Nanobody variants against Ruthia magnifica RNA pyrophosphohydrolase

The target is RNA pyrophosphohydrolase from Ruthia magnifica subsp. Calyptogena magnifica.

Target sequence: MIDSEGYRANVGIVITNDKQQVLLAKRLKQDSWQLPQGGIDFGESELDALFRELNEEIGLSFEHISILAKTPKWLRYDFPDYHIKHKQKPVCIGQKQVWFLLRLISNENNIKLNMHTQVEFDDWAWVDYWRPIEDVIDFKKPIYEDMLKALAPVLFNNQHKIPNQYLRPLKCSAIILDK

Starting nanobody, numbered sequentially along the chain: EVQLVESGGGLVQPGGSLRLSCAASGFIEFSASFIHWVRRAPGKGEELVARIFPYNGNTYYADSVKGRFTISADISKNTAYLQMNSLRVEDTAVYYCARPGPGGGSSSPLGFLQHWGQGTLVTVSS

Backbone model:
Amino acid sequence: MIDSEGYRANVGIVITNDKQQVLLAKRLKQDSWQLPQGGIDFGESELDALFRELNEEIGLSFEHISILAKTPKWLRYDFPDYHIKHKQKPVCIGQKQVWFLLRLISNENNIKLNMHTQVEFDDWAWVDYWRPIEDVIDFKKPIYEDMLKALAPVLFNNQHKIPNQYLRPLKCSAIILDK
Amino acid sequence: EVQLVESGGGLVQPGGSLRLSCAASGFIEFSASFIHWVRRAPGKGEELVARIFPYNGNTYYADSVKGRFTISADISKNTAYLQMNSLRVEDTAVYYCARPGPGGGSSSPLGFLQHWGQGTLVTVSS
């Protein structure tokens, strides 16, 4: 679903374990790692899309996780020009995302990447909370920094040191874009 | 700040009924996480009694209470309820409302429950 400003609505998924690591997934047949994410279909709520994408991409259902937090507003990023399909109507110029922080509350053996017809990922790993910023494609790094900073206080309120580059107060707007 | 507040406990005769309430506040999405009722009887550990996922109404009950207890939720009031019917002396316990938290805690079977209320005492005696 592409809005009147050209942004496709999307949910992003940060799944944590009891060691406060996050699930990072490898895109099918690519040396490209990212956090799970997917589009919000027409008529879906954010939660509908979350549970659908969680199941389609990672094989998990509502009973396997608990929602800890959500980013408070849309986080937008523009595609680089070479990524834009100018002949498409309406033209999609970027994405707007809400990110959910989840806790895995079941055994990790419930994670299934290849149980669905549209396989998105072919590998997964638990990584340090901040690691996805390093591994993701360059044009997504600013949005990953912003959303991971926004979610970090939920996990690291009194016992873990956030890397110095991420101790700053939350600053969402600087990543979002030129008009 | 996350808070859970139980109410509705008391003294009741065997075969009687009570309704417990768990008022929740400060949760970012009340409907999209399980709410658990856990009880502690004198001299015993924690027992999961029931849980509900308010978004879709999915429930679970311990075998010891199945058919006698009913868990429900009112999303508009951010409140879960435990209707306890046909109460028995062995149901005597402190009843807690609990929800999952961010992790970094115990590996025990209920260690993922990090948000707890103060509990409400249920006493079943003749």
């Amino acid at each position: 679903m592409i809005d009147s400003e050209g942004y496709r609505a999307n949910v992003g998924i940060v799944i944590t374990n009891d060691k406060q690591q996050v699930l990072l997934a490898k895109r099918l047949k690519q040396d490209s790692w990212q956090l799970p994410q997917g589009g919000i279909d027409f008529g879906e709520s954010e939660l509908d899309a979350l549970f659908r994408e969680l199941n389609e991409e990672i094989g998990l259902s509502f009973e396997h996780i608990s929602i800890l937090a959500k980013t408070p507003k849309w986080l937008r990023y523009d595609f680089p020009d070479y990524h834009i399909k100018h002949k498409q109507k309406p033209v999609c110029i970027g994405q707007k995302q809400v990110w959910f922080l989840l806790r895995l509350i079941s055994n990790e053996n419930n994670i299934k990447l290849n149980m669905h017809t549209q396989v998105e990922f072919d590998d997964w790993a638990w990584v340090d909370y901040w690691r996805p910023i390093e591994d993701v494609i360059d044009f997504k790094k600013p949005i990953y920094e912003d959303m991971l900073k926004a979610l970090a206080p939920v996990l690291f309120n009194n016992q873990h040191k956030i890397p110095n580059q991420y101790l700053r107060p939350l600053k969402c707007s600087a990543i979002i874009l030129d008009k | 700040e996350v808070q859970l507040v139980e109410s509705g406990g008391g003294l009741v005769q065997p075969g009687g009924s009570l309704r417990l309430s768990c008022a929740a506040s400060g949760f970012i999405e009340f409907s999209a996480s399980f709410i658990h009722w856990v009880r502690r009887a004198p001299g015993k550990g924690e027992e999961l009694v029931a849980r509900i996922f308010p978004y879709n109404g999915n429930t679970y009950y311990a075998d010891s209470v199945k058919g006698r207890f009913t868990i429900s939720a009112d999303i508009s009031k951010n409140t879960a309820y435990l209707q306890m019917n046909s109460l028995r002396v062995e149901d005597t316990a402190v009843y807690y409302c609990a929800r999952p938290g961010p992790g970094g805690g115990s590996s025990s079977p209920l260690g993922f429950l990090q948000h707890w209320g103060q509990g409400t005492l249920v006493t079943v005696s003749s």

All structures and binding effects here are computed predictions, not experimental measurements.

What does Ala32Val in CDR1 do to the starting design, which serves as the first reference? The variant ranks lower and is set aside. Ala32 lies against the target's Leu47 and Ile67, whereas the valine variant cannot be placed reliably on the target. A branched side chain may be too bulky for this space.

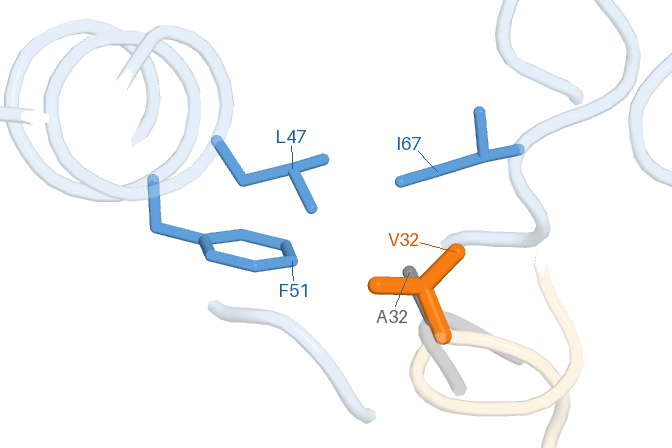
Ala32Val is shown near target Leu47, Phe51 and Ile67, with the old side chain gray, the new one orange and target residues blue. In every panel, a dashed line is a polar contact in that particular model; the text goes by what most predictions agree on, which may be fewer bonds.

How does Phe34Asn in CDR1 fare? It is predicted to be damaging, so Phe34 stays. The ring rests on target Phe62 and Glu63, and with asparagine no dependable binding arrangement emerges. A small polar amide probably cannot stand in for a broad aromatic surface.

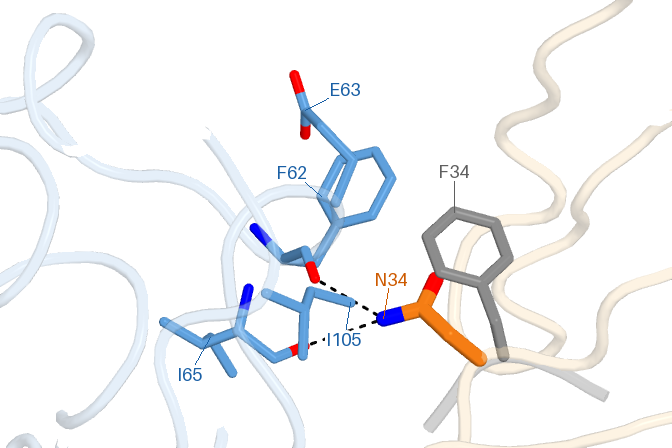
Phe34Asn appears beside target Phe62, Glu63, Ile65 and Ile105.

What follows from Ile28Arg, also in CDR1? The predicted effect is negative, and the reference is unchanged. Ile28 contacts target Ala69 and Lys70, while the arginine variant's position is uncertain. Bringing a positive charge near that lysine, in place of nonpolar packing, is a plausible cause.

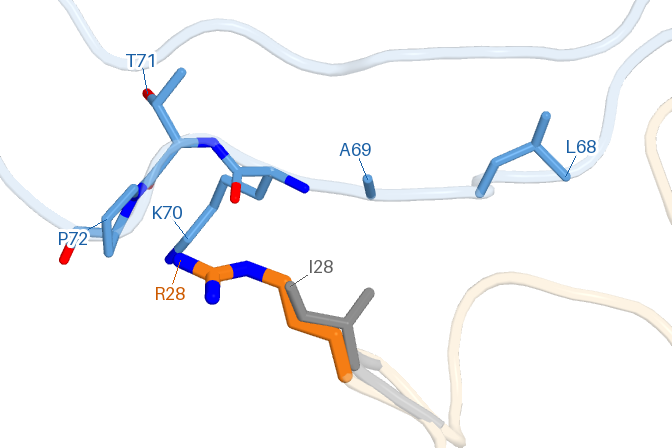
Ile28Arg is overlaid on the reference pose near target Leu68, Ala69 and Lys70.

Where does Tyr55Arg in CDR2 rank? It is inferior by the score and is dropped. Tyr55 hydrogen-bonds to target Ser45 and Asp48 and leans on Leu47 and Phe51. Arginine might in principle pair with the aspartate, but the variant yields no trustworthy complex, suggesting that the site prefers a ring with a polar tip.

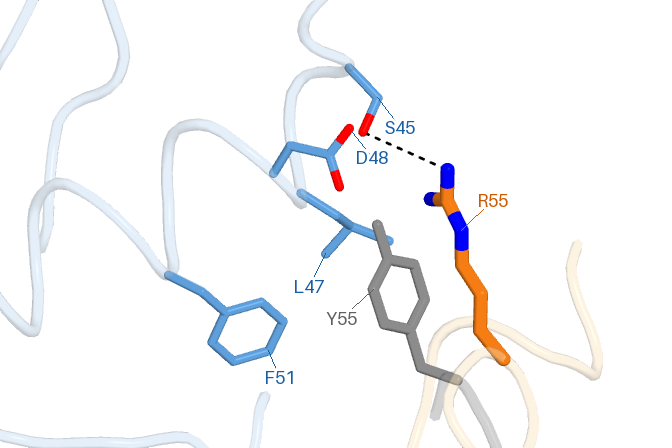
Tyr55Arg is drawn with target Ser45, Leu47, Asp48 and Phe51.

What is the effect of Glu29Ile in CDR1? This replacement ranks lower, so glutamate remains. Glu29 touches target Leu47, which might seem a good partner for isoleucine, yet the variant has no well-defined placement. That contact does not explain the preference.

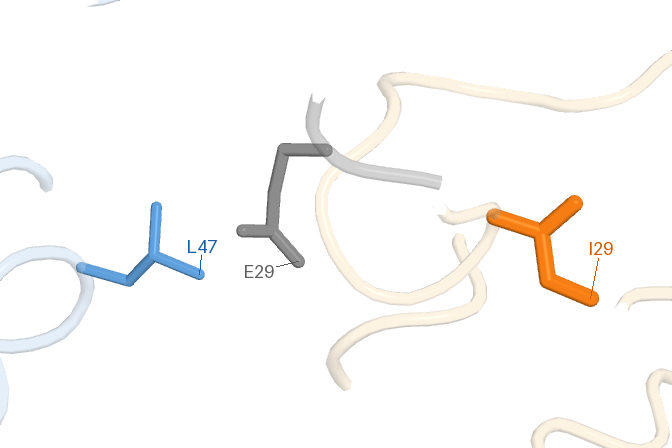
Glu29Ile is superimposed on the reference pose beside target Leu47.

How does Ala32Val perform together with Gly103Ala in CDR3? The pair is predicted to be damaging, and neither is kept. In the reference, Ala32 meets target Leu47 and Ile67, while Gly103 only grazes target Asp18, Gln20 and Arg103. The variant's contacts cannot be assigned with confidence. Since Ala32Val ranks lower alone, the result need not implicate Gly103Ala.

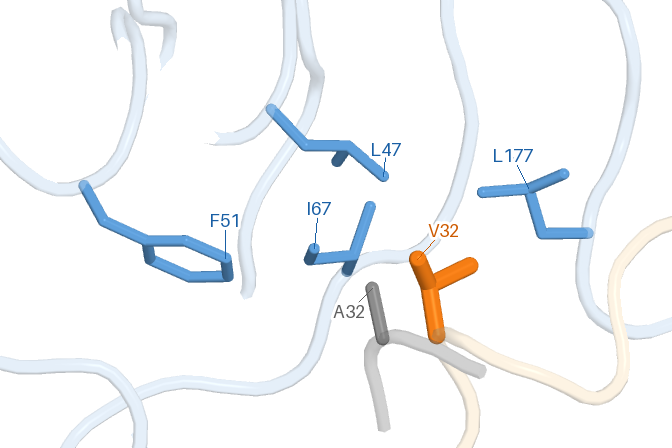
Ala32Val is shown among target Leu47, Phe51, Ile67 and Leu177.

What does Ile28Phe in CDR1 do? It ranks higher and becomes the reference. Phenylalanine keeps the contacts with target Ala69 and Lys70 and also reaches Ile67 and Phe100. The larger nonpolar side chain seems to cover these target strands more fully. Size alone is unlikely to suffice, given the result with arginine.

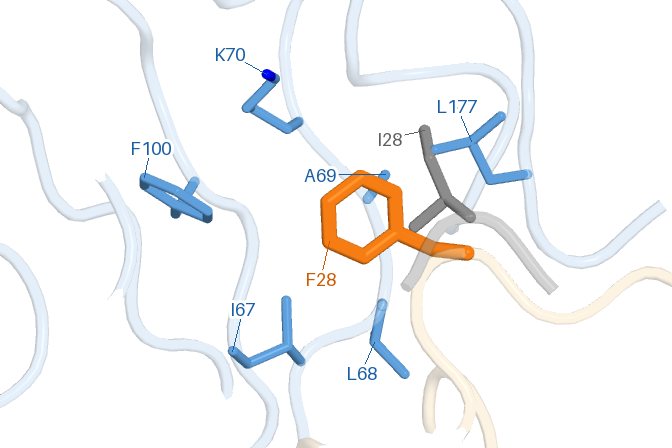
Ile28Phe appears with target Ile67, Ala69, Lys70 and Phe100.

How do Gly103Glu and Gly104His in CDR3 compare with this reference? Together they are inferior by the score and are discarded. Binder residue 103 trades faint contacts around target Asp18 and Arg103 for a faint one with Asn157. His104 rests on target Asp18 and hydrogen-bonds to Arg103, but the backbone bond from Gly104 to Asp18 disappears. Binder Ser33 also loses its bond to the backbone of target Ile67. These losses may outweigh the gains, though neither replacement can be blamed separately.

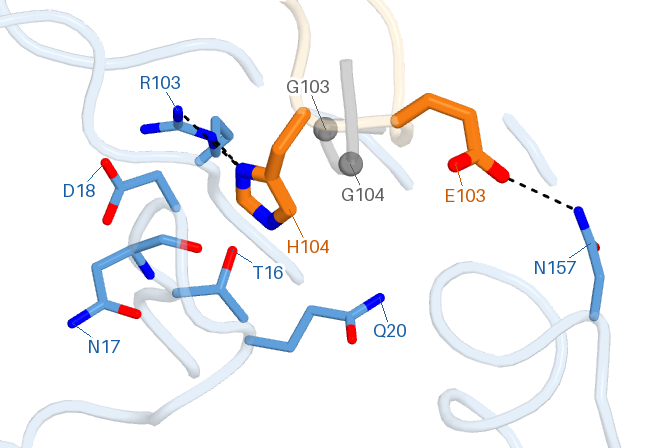
Gly103Glu and Gly104His are drawn near target Asp18, Arg103 and Asn157, with the old binder laid onto the new pose.

What happens with Tyr55Arg now that the binder carries Phe28? The predicted effect is strongly negative, and tyrosine stays. In this reference Tyr55 bonds to target Asp48 and lies against Phe51, while arginine again leaves the complex unresolved. The added packing in CDR1 apparently does not make this CDR2 ring dispensable.

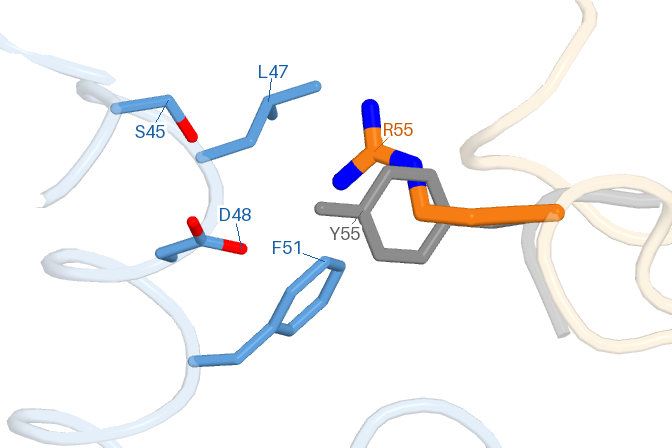
Tyr55Arg is overlaid on the reference pose near target Ser45, Leu47, Asp48 and Phe51.

Where does Phe112Trp in CDR3 rank? It ranks lower and is not retained. Phe112 sits against target Ile105, which tryptophan hardly reaches. Elsewhere, binder Ser33 and Gly104 lose their hydrogen bonds to the backbone of target Ile67 and Asp18, respectively, and binder Pro102 leaves target Leu155. The bigger ring may shift how the nanobody sits.

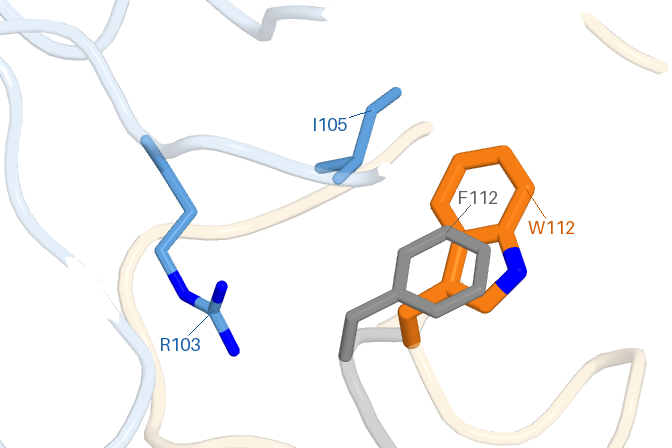
Phe112Trp is shown beside target Arg103 and Ile105.

How does Glu29Ala in CDR1 fare? It is predicted to be severely damaging, so the reference stands. Glu29 now only brushes target Leu47, yet the alanine variant cannot be positioned reliably. Both nonpolar replacements here rank lower, hinting that charge or polarity matters, but the contacts do not show why.

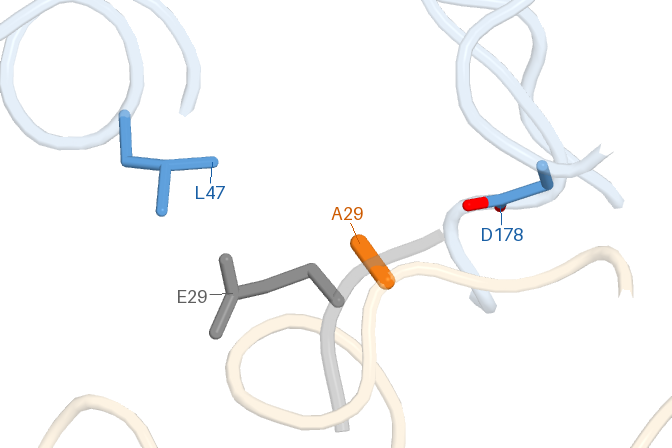
Glu29Ala is drawn with target Leu47 and Asp178.

What comes of combining Ser33Asn in CDR1 with Gly105Thr in CDR3? The variant is far superior by the score, and both replacements enter the reference. Like serine, Asn33 hydrogen-bonds to target Ser66 and the Ile67 backbone, but its packing moves from Ser66 to Ile67. Thr105 hydrogen-bonds to target Asp18, which glycine only skims.

Other contacts rearrange too. Binder Tyr55 gains a bond to target Ser45, and the backbones of binder Pro102 and Gly104 take over from Gly101 in bonding to target Arg103. Pro102 parts from target Leu155, and Gly104 gives up its backbone bond with target Asp18. A better-matched polar network may underlie the gain, but the credit cannot be divided between the replacements.

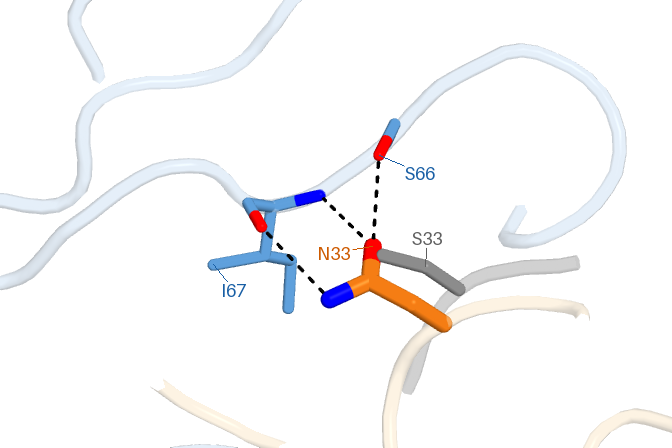
Ser33Asn appears next to target Ser66 and Ile67.

What is the effect of Gly104Tyr in CDR3? The variant ranks far lower, and glycine is kept. Tyrosine lies against target Asp18, but glycine's backbone bond to target Arg103 is gone, and binder Asn33 loses its hold on target Ser66 and Ile67. The earlier variant containing His104 also loses a CDR1 bond, so bulk here may unsettle the interface well beyond its own loop.

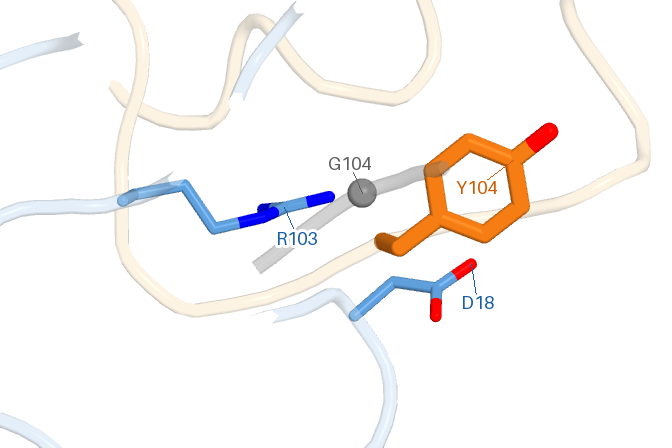
Gly104Tyr is shown with target Asp18 and Arg103.

How does Ser106Asn in the binder's CDR3 perform? It is predicted to be advantageous and joins the reference. Serine bonds to target Asp18 through both backbone and side chain. Asparagine keeps the backbone bond, rests against Asp18, and adds hydrogen bonds to target Arg103 and the Leu104 backbone, although binder Gly104 loses its bond to Arg103. The longer amide, able to donate and accept hydrogen bonds, appears to suit this polar patch.

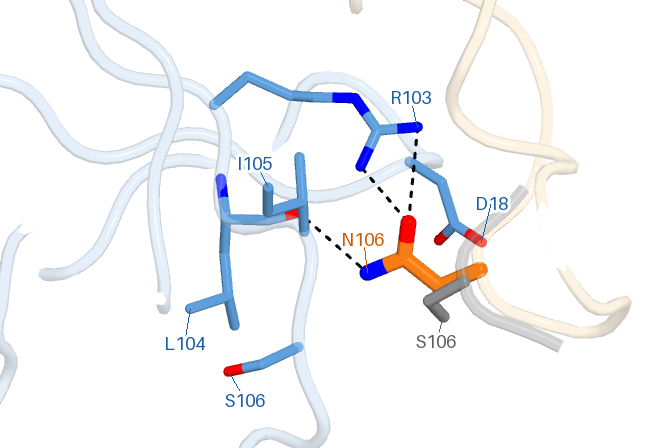
Binder Ser106Asn is drawn near target Asp18, Arg103, Leu104 and Ile105.

What does Gly103Ala in CDR3 do on its own? It is predicted to be tolerated, ranking about level with the reference, which keeps glycine. Either residue bonds to target Arg103 through its backbone, so the extra methyl group seems to matter little.

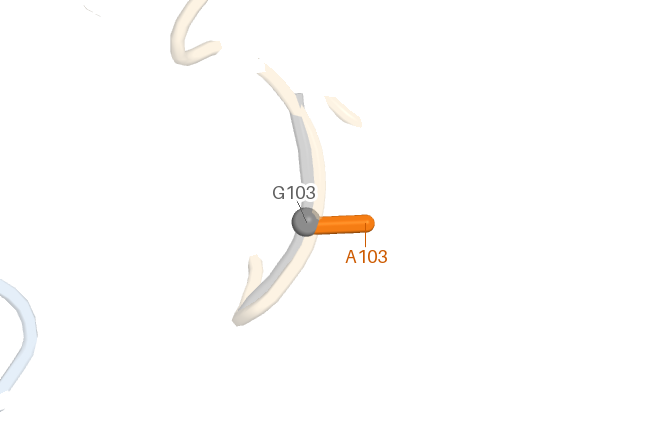
Gly103Ala is shown with no target residue close enough to be drawn.

Where does Asn106Val in CDR3 rank? Its rank is essentially unchanged, and the reference retains asparagine. Valine preserves the backbone bond to target Asp18 but exchanges the amide's contacts with target Asp18, Arg103 and Leu104 for packing against Ile105. Binder Gly104 also regains its backbone bond to target Arg103. These gains plausibly offset the lost polar contacts.

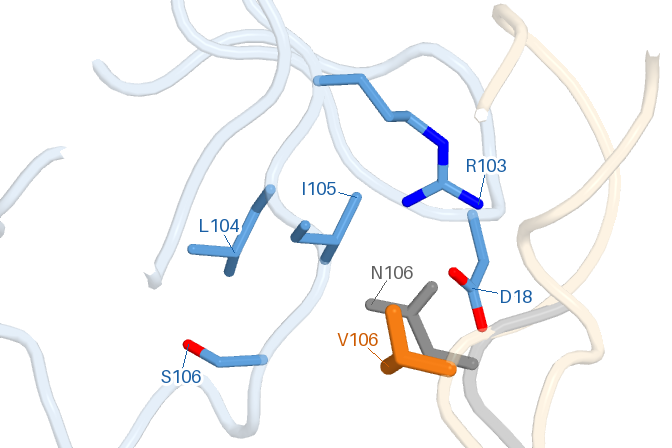
Asn106Val appears near target Asp18, Arg103, Leu104 and Ile105.

The best design overall carries Ile28Phe, Ser33Asn, Gly105Thr and Ser106Asn. It ranks far higher than the start, and its interface is predicted with confidence.

Final sequence: EVQLVESGGGLVQPGGSLRLSCAASGFFEFSANFIHWVRRAPGKGEELVARIFPYNGNTYYADSVKGRFTISADISKNTAYLQMNSLRVEDTAVYYCARPGPGGTNSSPLGFLQHWGQGTLVTVSS

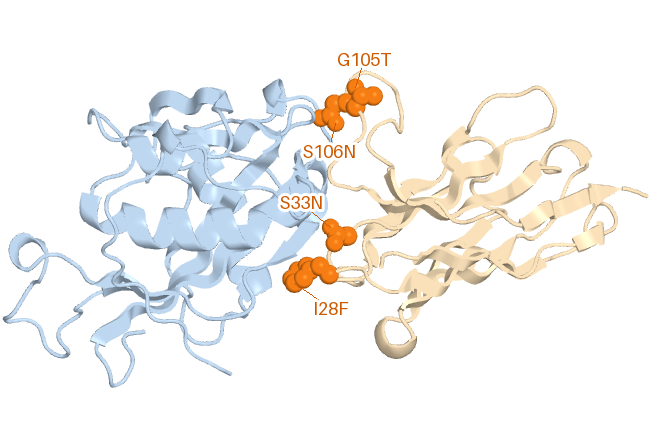
The whole final complex is shown with the target pale blue, the binder pale orange and side chains that differ from the start as orange spheres.

Against this target, the predictions favor aromatic packing combined with well-placed hydrogen bonds. Binder Phe28 covers target Ile67 through Lys70 and Phe100. Binder Phe34 and Phe53 gather around target Phe62, Tyr55 pairs packing on target Leu47 and Phe51 with bonds to Ser45 and Asp48, and Phe112 meets target Ile105. Binder Pro100 and Pro102 add further packing, though they, like Phe53, are untested.

On the polar side, the predictions favor binder Asn33 and Thr105 as a pair, facing the target's Ser66–Ile67 strand and Asp18, respectively, while the CDR3 backbone engages target Arg103. Binder position 106 accepts asparagine or valine, and 103 glycine or alanine. The binder is best kept small at 32, with glycine at 104 and glutamate at 29. The replacements to avoid, as predicted, are arginine at 28 or 55, isoleucine or alanine at 29, valine at 32, asparagine at 34, tyrosine at 104 and tryptophan at 112.